User: The target is a cytoplasmic protein from Streptococcus, possibly just one domain of it.

Target sequence: MELKDFELNPEFVGKAVYQGVERAPRQVNGKPGTYTRHVLVNEKHGIFHVITPTLNKAFEFGQEVEIDGDCSFYEDYFYGRDVSPSMNVFAVGLKLVGGK

Starting nanobody, numbered sequentially like the target: EVQLVESGGGLVQAGGSLRLSCAASGRTDGILYMGWFRQAPGKERTFVARIIWLIGSTYYADSVKGRFTISRDNAKNTVYLQMNSLKPEDTAIYYCAAYALGPDGYFDYYWGQGTQVTVSS

Structure prediction before any mutation:
Amino acid sequence: MELKDFELNPEFVGKAVYQGVERAPRQVNGKPGTYTRHVLVNEKHGIFHVITPTLNKAFEFGQEVEIDGDCSFYEDYFYGRDVSPSMNVFAVGLKLVGGK
Amino acid sequence: EVQLVESGGGLVQAGGSLRLSCAASGRTDGILYMGWFRQAPGKERTFVARIIWLIGSTYYADSVKGRFTISRDNAKNTVYLQMNSLKPEDTAIYYCAAYALGPDGYFDYYWGQGTQVTVSS
Repeated sequence: MELKDFELNPEFVGKAVYQGVERAPRQVNGKPGTYTRHVLVNEKHGIFHVITPTLNKAFEFGQEVEIDGDCSFYEDYFYGRDVSPSMNVFAVGLKLVGGK
Repeated sequence: EVQLVESGGGLVQAGGSLRLSCAASGRTDGILYMGWFRQAPGKERTFVARIIWLIGSTYYADSVKGRFTISRDNAKNTVYLQMNSLKPEDTAIYYCAAYALGPDGYFDYYWGQGTQVTVSS
């Protein structure tokens, strides 16, 4: 079962406040690449992660962001999934609320 | 970098109680949450409880819900795990963990050295 088979509505994720980055996997769903694991927080989900391909834009602590493009739930059995019930999302992109 | 020191482990009879403490020191300003994990002999380390620093929310593993309570003292940068109604299957090394910003600018997990809890029947 491929990760893309579990398409998620970006509105379920919602707007969130950027906290920083954590180490990202070297591959997502078997596909090697350069990824960034973004650490986000909002009232609905608490602290959660969005993994994207590494973007040509950077975010800073305190900026409000939202999913940009397609996303799905992501299972990370090796990297902290069982630590807590925090949400893990893979997304094509991430953008500032109200901007690019 | 944040440093964690656990205390309060020991030997207790089934049905008894223990209170674990974990004091955070060093760089504590980047902590997002703290929590407890445990590792039984021959098993992998598993989640027990966490408390989110920003909003105070708690979460527990199903196996400890209703018996264990995590709490914090923000002034002391300390978290506690009150363990009641202890069972032999709670026997493990208990590790304090912090999810915090590291010196390299990345969030990561930081661990204490662990404290042994042994529950006898």

Expert: All structures and outcomes here are computed rather than measured, with each edit judged by how a prediction model rates the interface.

User: The first mutant changes the binder's leucine 32 to tyrosine, tyrosine 33 to arginine, isoleucine 52 to leucine and tyrosine 59 to alanine. How does it fare?

Expert: It is a far poorer predicted binder, so the starting design remains the incumbent. Originally, Leu32 and Tyr33 in CDR1 and Ile52 in CDR2 all rest against the target's Ile47, with Leu32 also meeting Gln19. The mutant has no reliable pose. Disturbing three neighbours of one hydrophobic side chain may be responsible, but no single edit can be blamed.

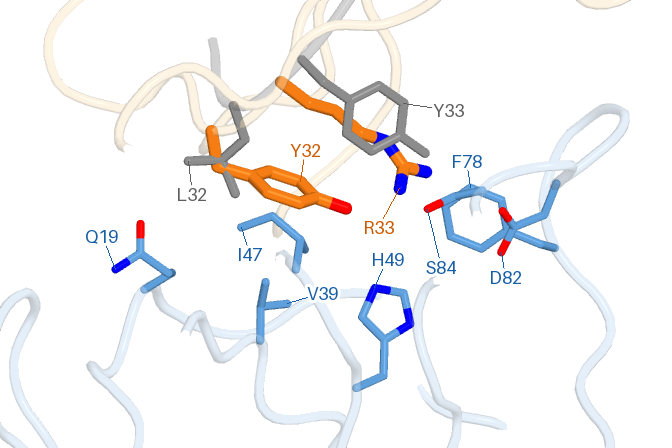
Leucine 32 to tyrosine and tyrosine 33 to arginine near the target's Gln19 and Ile47, with old side chains gray, new ones orange and target residues blue. Each close-up shows one of several predicted models, with close polar atoms joined by dashes; some don't hold up in repeat predictions, and the text doesn't count them.

User: What about leucine 32 to phenylalanine, tyrosine 59 to isoleucine, phenylalanine 107 to tryptophan and tyrosine 109 to valine?

Expert: The modelled interface deteriorates sharply. The incumbent's Phe107, in CDR3, lies across target residues Gln19 to Glu22 and Val39, and forms a backbone hydrogen bond with Val21. Neither replaced tyrosine has a steady contact. Larger side chains at 32 and 107 could crowd the site, though the mutant's placement is too uncertain to tell.

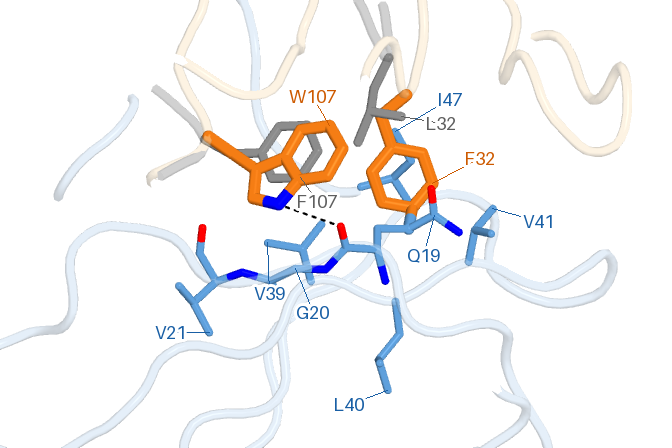
Phenylalanine 107 to tryptophan and leucine 32 to phenylalanine, with the target's Gln19, Val21, Val39 and Ile47.

User: And phenylalanine 107 to leucine alone?

Expert: That edit is predicted to be deleterious, and no dependable pose emerges. Leucine is still hydrophobic, but in this background it may cover the target's Gly20, Val21 and Val39 less well than the ring.

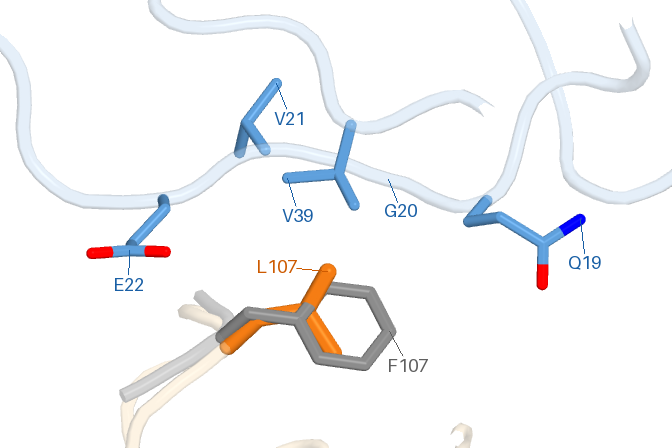
Phenylalanine 107 to leucine beside the target's Gly20, Val21 and Val39.

User: What does tyrosine 33 to glutamine do?

Expert: This mutant is a better predicted binder and becomes the incumbent. Gln33 still leans on the target's Ile47, while the binder's Ile52 gains contact with Gly46 and its Tyr99 with Ile47. The slimmer side chain may let its neighbours settle closer.

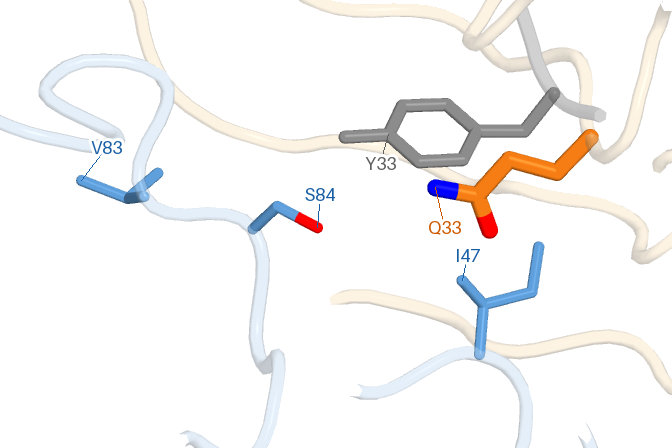
Tyrosine 33 to glutamine, with the target's Ile47, Val83 and Ser84.

User: With Gln33 in place, what about leucine 54 to phenylalanine?

Expert: It is predicted to be neutral, and the incumbent stays. Leu54 in CDR2 only grazes the target's Gln19 and Val41, and Phe54 makes no consistent contact, so there seems little to lose here.

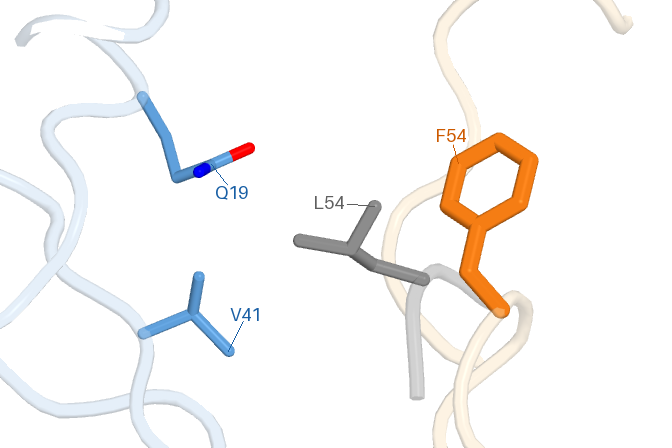
Leucine 54 to phenylalanine near the target's Gln19 and Val41.

User: How about leucine 32 to phenylalanine by itself?

Expert: The mutant is expected to be a much weaker binder. Leu32 fits against the target's Gln19 and Ile47, whereas with Phe32 the nanobody finds no convincing position. Both residues are hydrophobic, which suggests that size or shape matters here.

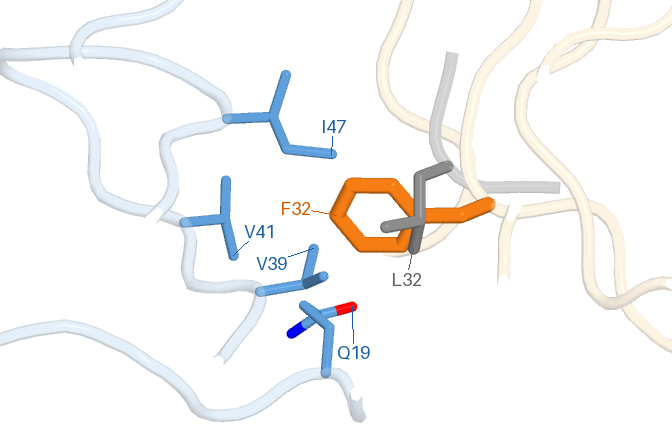
Leucine 32 to phenylalanine among the target's Gln19, Val39, Val41 and Ile47.

User: Suppose aspartate 29 to asparagine is paired with phenylalanine 107 to leucine.

Expert: The pair is far inferior by the score. Residue 29 in CDR1 has no steady contact either way. Leu107 keeps the backbone bond to the target's Val21 and the packing on Gly20 and Val39, exchanging Gln19 for Val21. Such modest changes do not explain the drop.

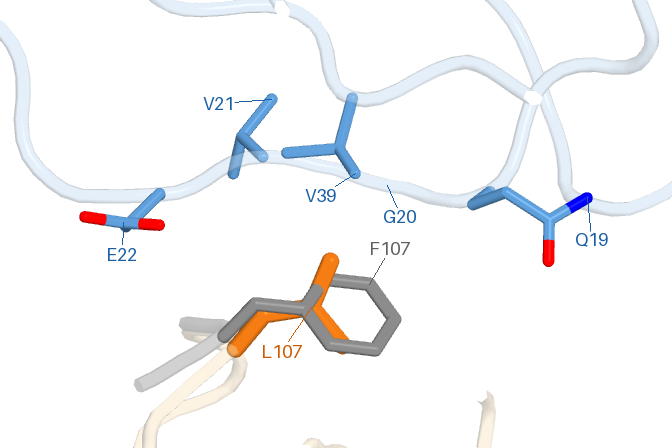
Phenylalanine 107 to leucine, shown with target residues Gln19 to Glu22 and Val39.

User: What happens with arginine 50 to tryptophan and isoleucine 55 to valine?

Expert: The modelled interface deteriorates badly, leaving no trustworthy pose. Arg50 in CDR2 hydrogen-bonds to the backbone of the target's Pro85, while Ile55 just brushes Asn42 and Glu43. Replacing a long, flexible hydrogen-bond donor with a rigid ring is the likelier cause, but is not isolated.

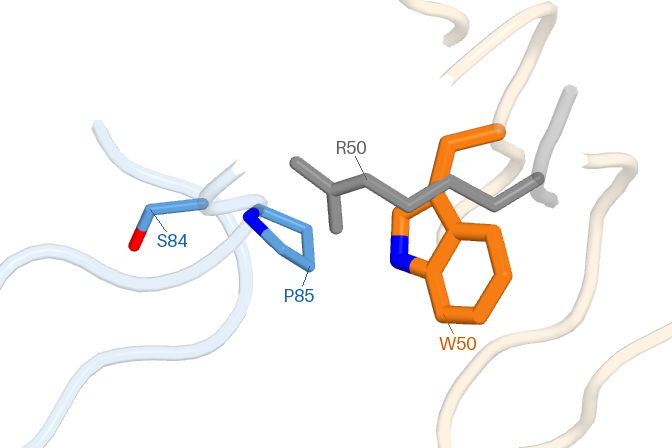
Arginine 50 to tryptophan beside the target's Ser84 and Pro85.

User: And proline 103 to serine with phenylalanine 107 to leucine?

Expert: Together they are predicted to be about neutral, so the incumbent is unchanged. Residue 103 in CDR3 makes no lasting contact before or after. Leu107 sits on the target's Gly20, Val21 and Val39 with the backbone bond intact, just as in the Asn29 mutant. Leucine can therefore be tolerated, though the contacts do not show why its partner matters.

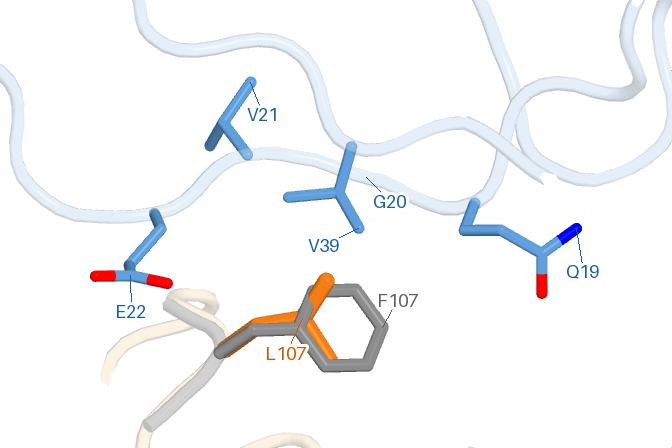
Phenylalanine 107 to leucine against the target's Gly20, Val21 and Val39.

User: What about leucine 32 to methionine plus tyrosine 99 to phenylalanine?

Expert: This is a much poorer predicted binder, with no settled pose. Tyr99 in CDR3 hydrogen-bonds to the target's Glu22 and His49 and packs against Glu22, Val39 and Ile47. Phenylalanine lacks the hydroxyl for those bonds, and methionine alters the shape presented to Ile47. Either could matter.

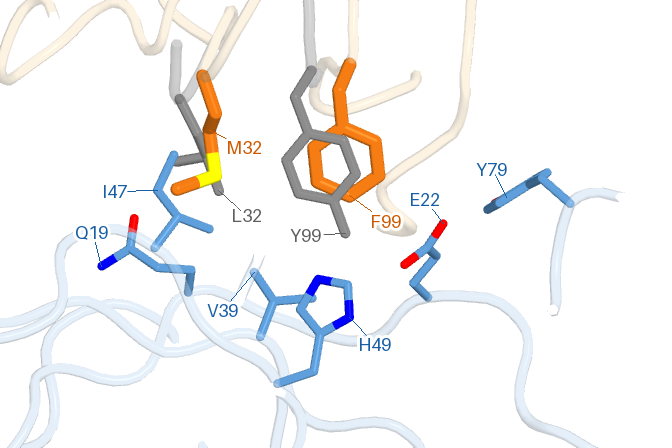
Tyrosine 99 to phenylalanine and leucine 32 to methionine, with the target's Glu22, Ile47 and His49.

User: How does tyrosine 106 to proline fare?

Expert: It is predicted to be strongly deleterious. Tyr106 in CDR3 covers the target's Val21, Glu22 and Arg23, and the mutant cannot be placed reliably. Proline removes the aromatic surface and constrains the backbone, perhaps distorting the neighbouring bond from residue 107 to Val21.

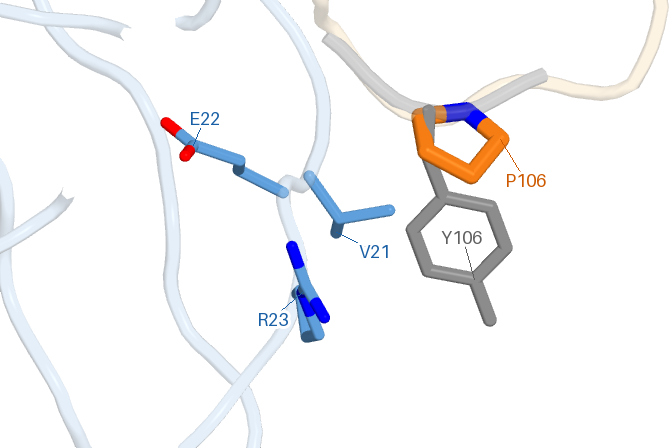
Tyrosine 106 to proline alongside the target's Val21, Glu22 and Arg23.

User: Consider arginine 50 to methionine, isoleucine 52 to tyrosine, isoleucine 55 to valine and tyrosine 106 to glutamine.

Expert: That mutant is greatly inferior by the score, and its pose is uncertain. Methionine cannot replace arginine's bond to the target's Pro85, tyrosine may be too bulky where Ile52 meets Gly46 and Ile47, and glutamine offers Val21 no ring. Their separate effects are unknown.

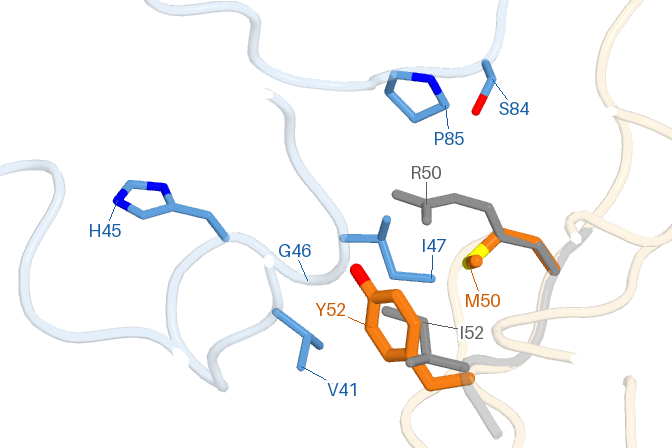
Isoleucine 52 to tyrosine and arginine 50 to methionine, laid onto the incumbent's pose near the target's Gly46, Ile47 and Pro85.

User: What of leucine 32 to lysine with arginine 50 to lysine?

Expert: A far weaker binder is expected, without a credible pose. Lys32 brings a charge to where leucine meets the target's hydrophobic Ile47. Lys50 keeps arginine's charge but is shorter, and might miss the Pro85 backbone.

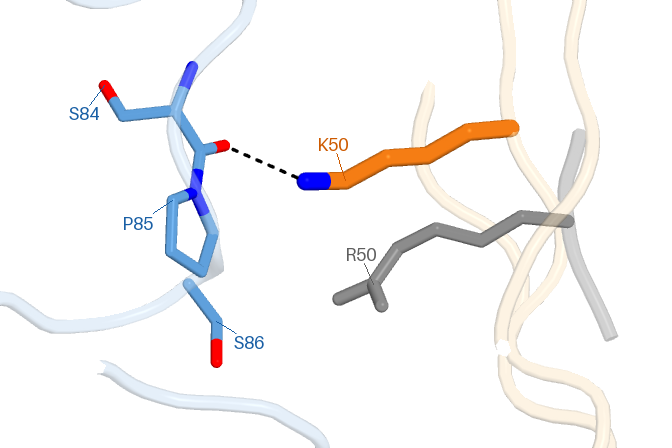
Arginine 50 to lysine near the target's Ser84, Pro85 and Ser86.

User: Next is leucine 32 to isoleucine, tyrosine 59 to asparagine, glycine 105 to alanine and phenylalanine 107 to arginine.

Expert: The modelled interface deteriorates severely, and no clear binding position remains. The binder's Tyr59 and Gly105 only skim the target's Gly46 and Val21, respectively. The more suspect edits put a charge at 107, over the target's Val39, and shift the branch point at 32, beside Ile47.

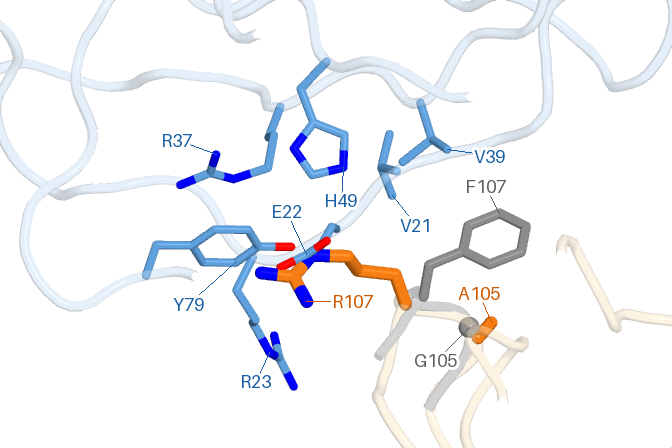
Phenylalanine 107 to arginine and glycine 105 to alanine, laid onto the incumbent's pose by the target's Val21, Glu22 and Val39.

User: And arginine 50 to leucine, isoleucine 52 to glutamate, tyrosine 99 to serine and phenylalanine 107 to threonine?

Expert: The combination is predicted to be highly deleterious, with no reliable pose. It removes the donor to the target's Pro85, puts an acid beside Ile47 and shrinks both aromatic residues covering Val39. Any of these could contribute.

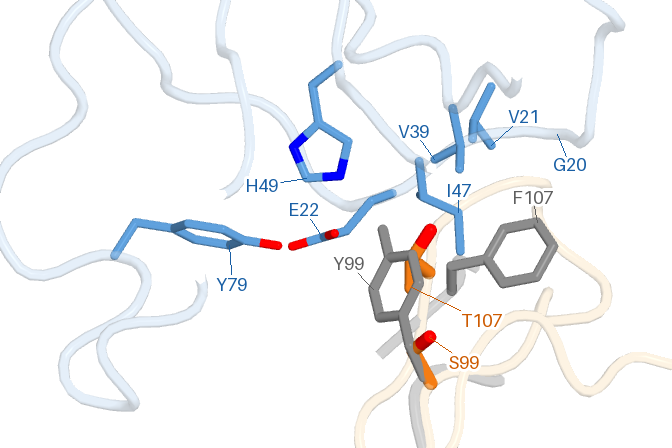
Phenylalanine 107 to threonine and tyrosine 99 to serine, superimposed on the incumbent's pose with the target's Glu22, Val39 and His49.

User: What does tyrosine 99 to valine do alone?

Expert: It gives a far poorer predicted binder, which the model cannot place with confidence. Valine is short and nonpolar, so it cannot reproduce the hydrogen bonds to the target's Glu22 and His49. The position may need reach, a polar tip or both.

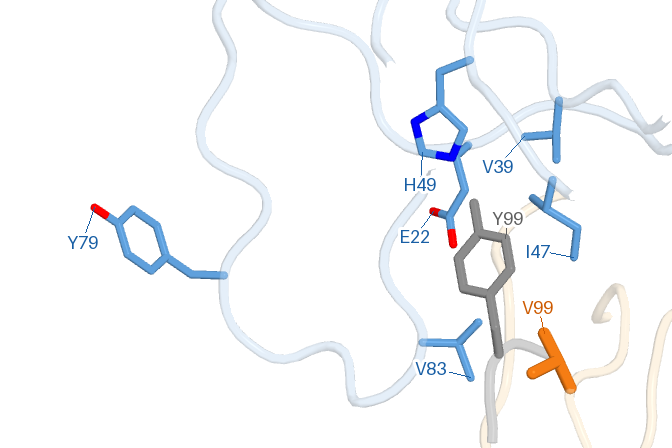
Tyrosine 99 to valine, with the target's Glu22, Val39, Ile47 and His49.

User: How about tyrosine 99 to lysine with phenylalanine 107 to leucine?

Expert: The modelled interface improves greatly, and this mutant becomes the incumbent. Lys99 trades tyrosine's contacts for salt bridges with the target's Glu22 and Asp82. Leu107 keeps the backbone bond to Val21 and the packing on Gln19, Gly20 and Val39, adding Glu22.

The pose shifts too. The binder's Phe47 now packs on the target's Val83, Ile52 on Val41 and Leu54 on Val17, while the target's Arg23 loses its salt bridge with Asp104 and its contact with Tyr106. A long, positive side chain between two acids is a plausible reason for the gain, although lysine is not tested alone.

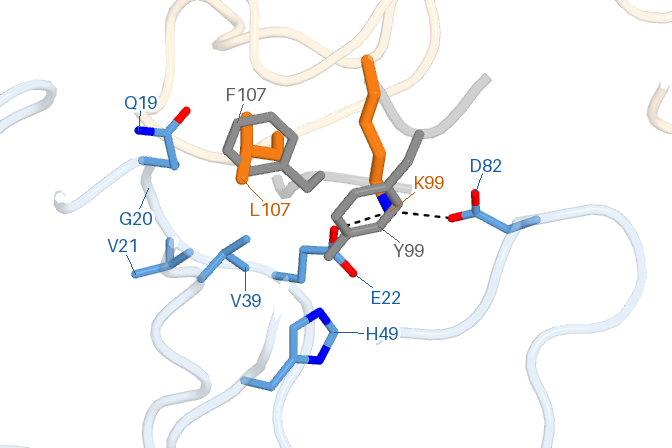
Phenylalanine 107 to leucine and tyrosine 99 to lysine, with the target's Val21, Glu22, Val39 and Asp82.

User: From there, what about aspartate 29 to asparagine, glutamine 33 to tyrosine, lysine 99 to tyrosine and leucine 101 to glutamine?

Expert: This mutant is expected to be a stronger binder, and it takes over as the incumbent. Leu101 in CDR3 packs only on the target's Phe61, whereas Gln101 also lies against Gln19 and Gly20 and hydrogen-bonds to the Gln19 backbone. Tyr33 keeps Ile47 and adds Val83. Tyr99 gives up the salt bridges for a hydrogen bond to Glu22, and residue 29 grazes Phe61 either way.

The binder's Gly105 also gains a backbone bond to Val21, although Leu54 loses Val41 and Leu107 loses Gln19 and Glu22. The added hydrogen bonds along this target strand may explain the improvement, but the four edits share the credit.

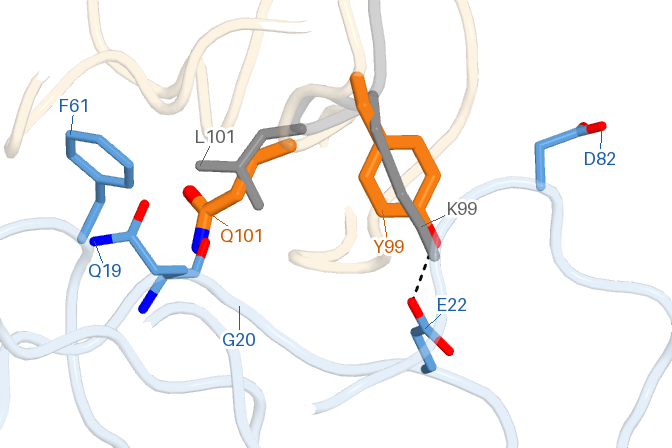
Leucine 101 to glutamine and lysine 99 to tyrosine, with the target's Gln19, Gly20, Glu22 and Phe61.

User: Which design is best overall?

Expert: That last mutant, a far better predicted binder than the start, with a confidently modelled interface. With both tyrosines restored, it differs from the start only by aspartate 29 to asparagine, leucine 101 to glutamine and phenylalanine 107 to leucine.

Final sequence: EVQLVESGGGLVQAGGSLRLSCAASGRTNGILYMGWFRQAPGKERTFVARIIWLIGSTYYADSVKGRFTISRDNAKNTVYLQMNSLKPEDTAIYYCAAYAQGPDGYLDYYWGQGTQVTVSS

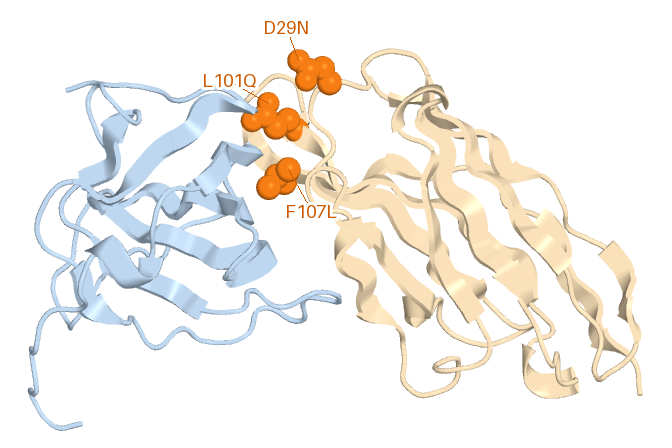
The final complex, with the target pale blue, the binder pale orange and side chains that differ from the start as orange spheres.

User: What does this target want from a binder?

Expert: The predictions favor a CDR3 running along the target's Gln19 to Glu22. The binder's Gly105 and Leu107 bond to the Val21 backbone, Gln101 bonds to the Gln19 backbone, and Tyr106 lays a ring over Val21 and Glu22. Position 99 suits a long side chain with a polar tip for Glu22, either tyrosine or lysine. Position 107 suits a hydrophobic residue over Val39, with the choice of leucine or phenylalanine depending on the other edits.

They also favor packing around the target's Ile47, from Leu32, Ile52 and either tyrosine or glutamine at 33. Nearby, Ile55 covers the target's Val41 and Glu43, and the framework's Phe37 and Phe47 meet Asp82 and Val83.

The clearest things to avoid are phenylalanine at 32, valine at 99 and proline at 106, each predicted to be strongly deleterious alone. Every mutant replacing Leu32 or Arg50 fares much worse, so both are prudent to keep, though Arg50 is never changed alone and is not among the final design's main contacts.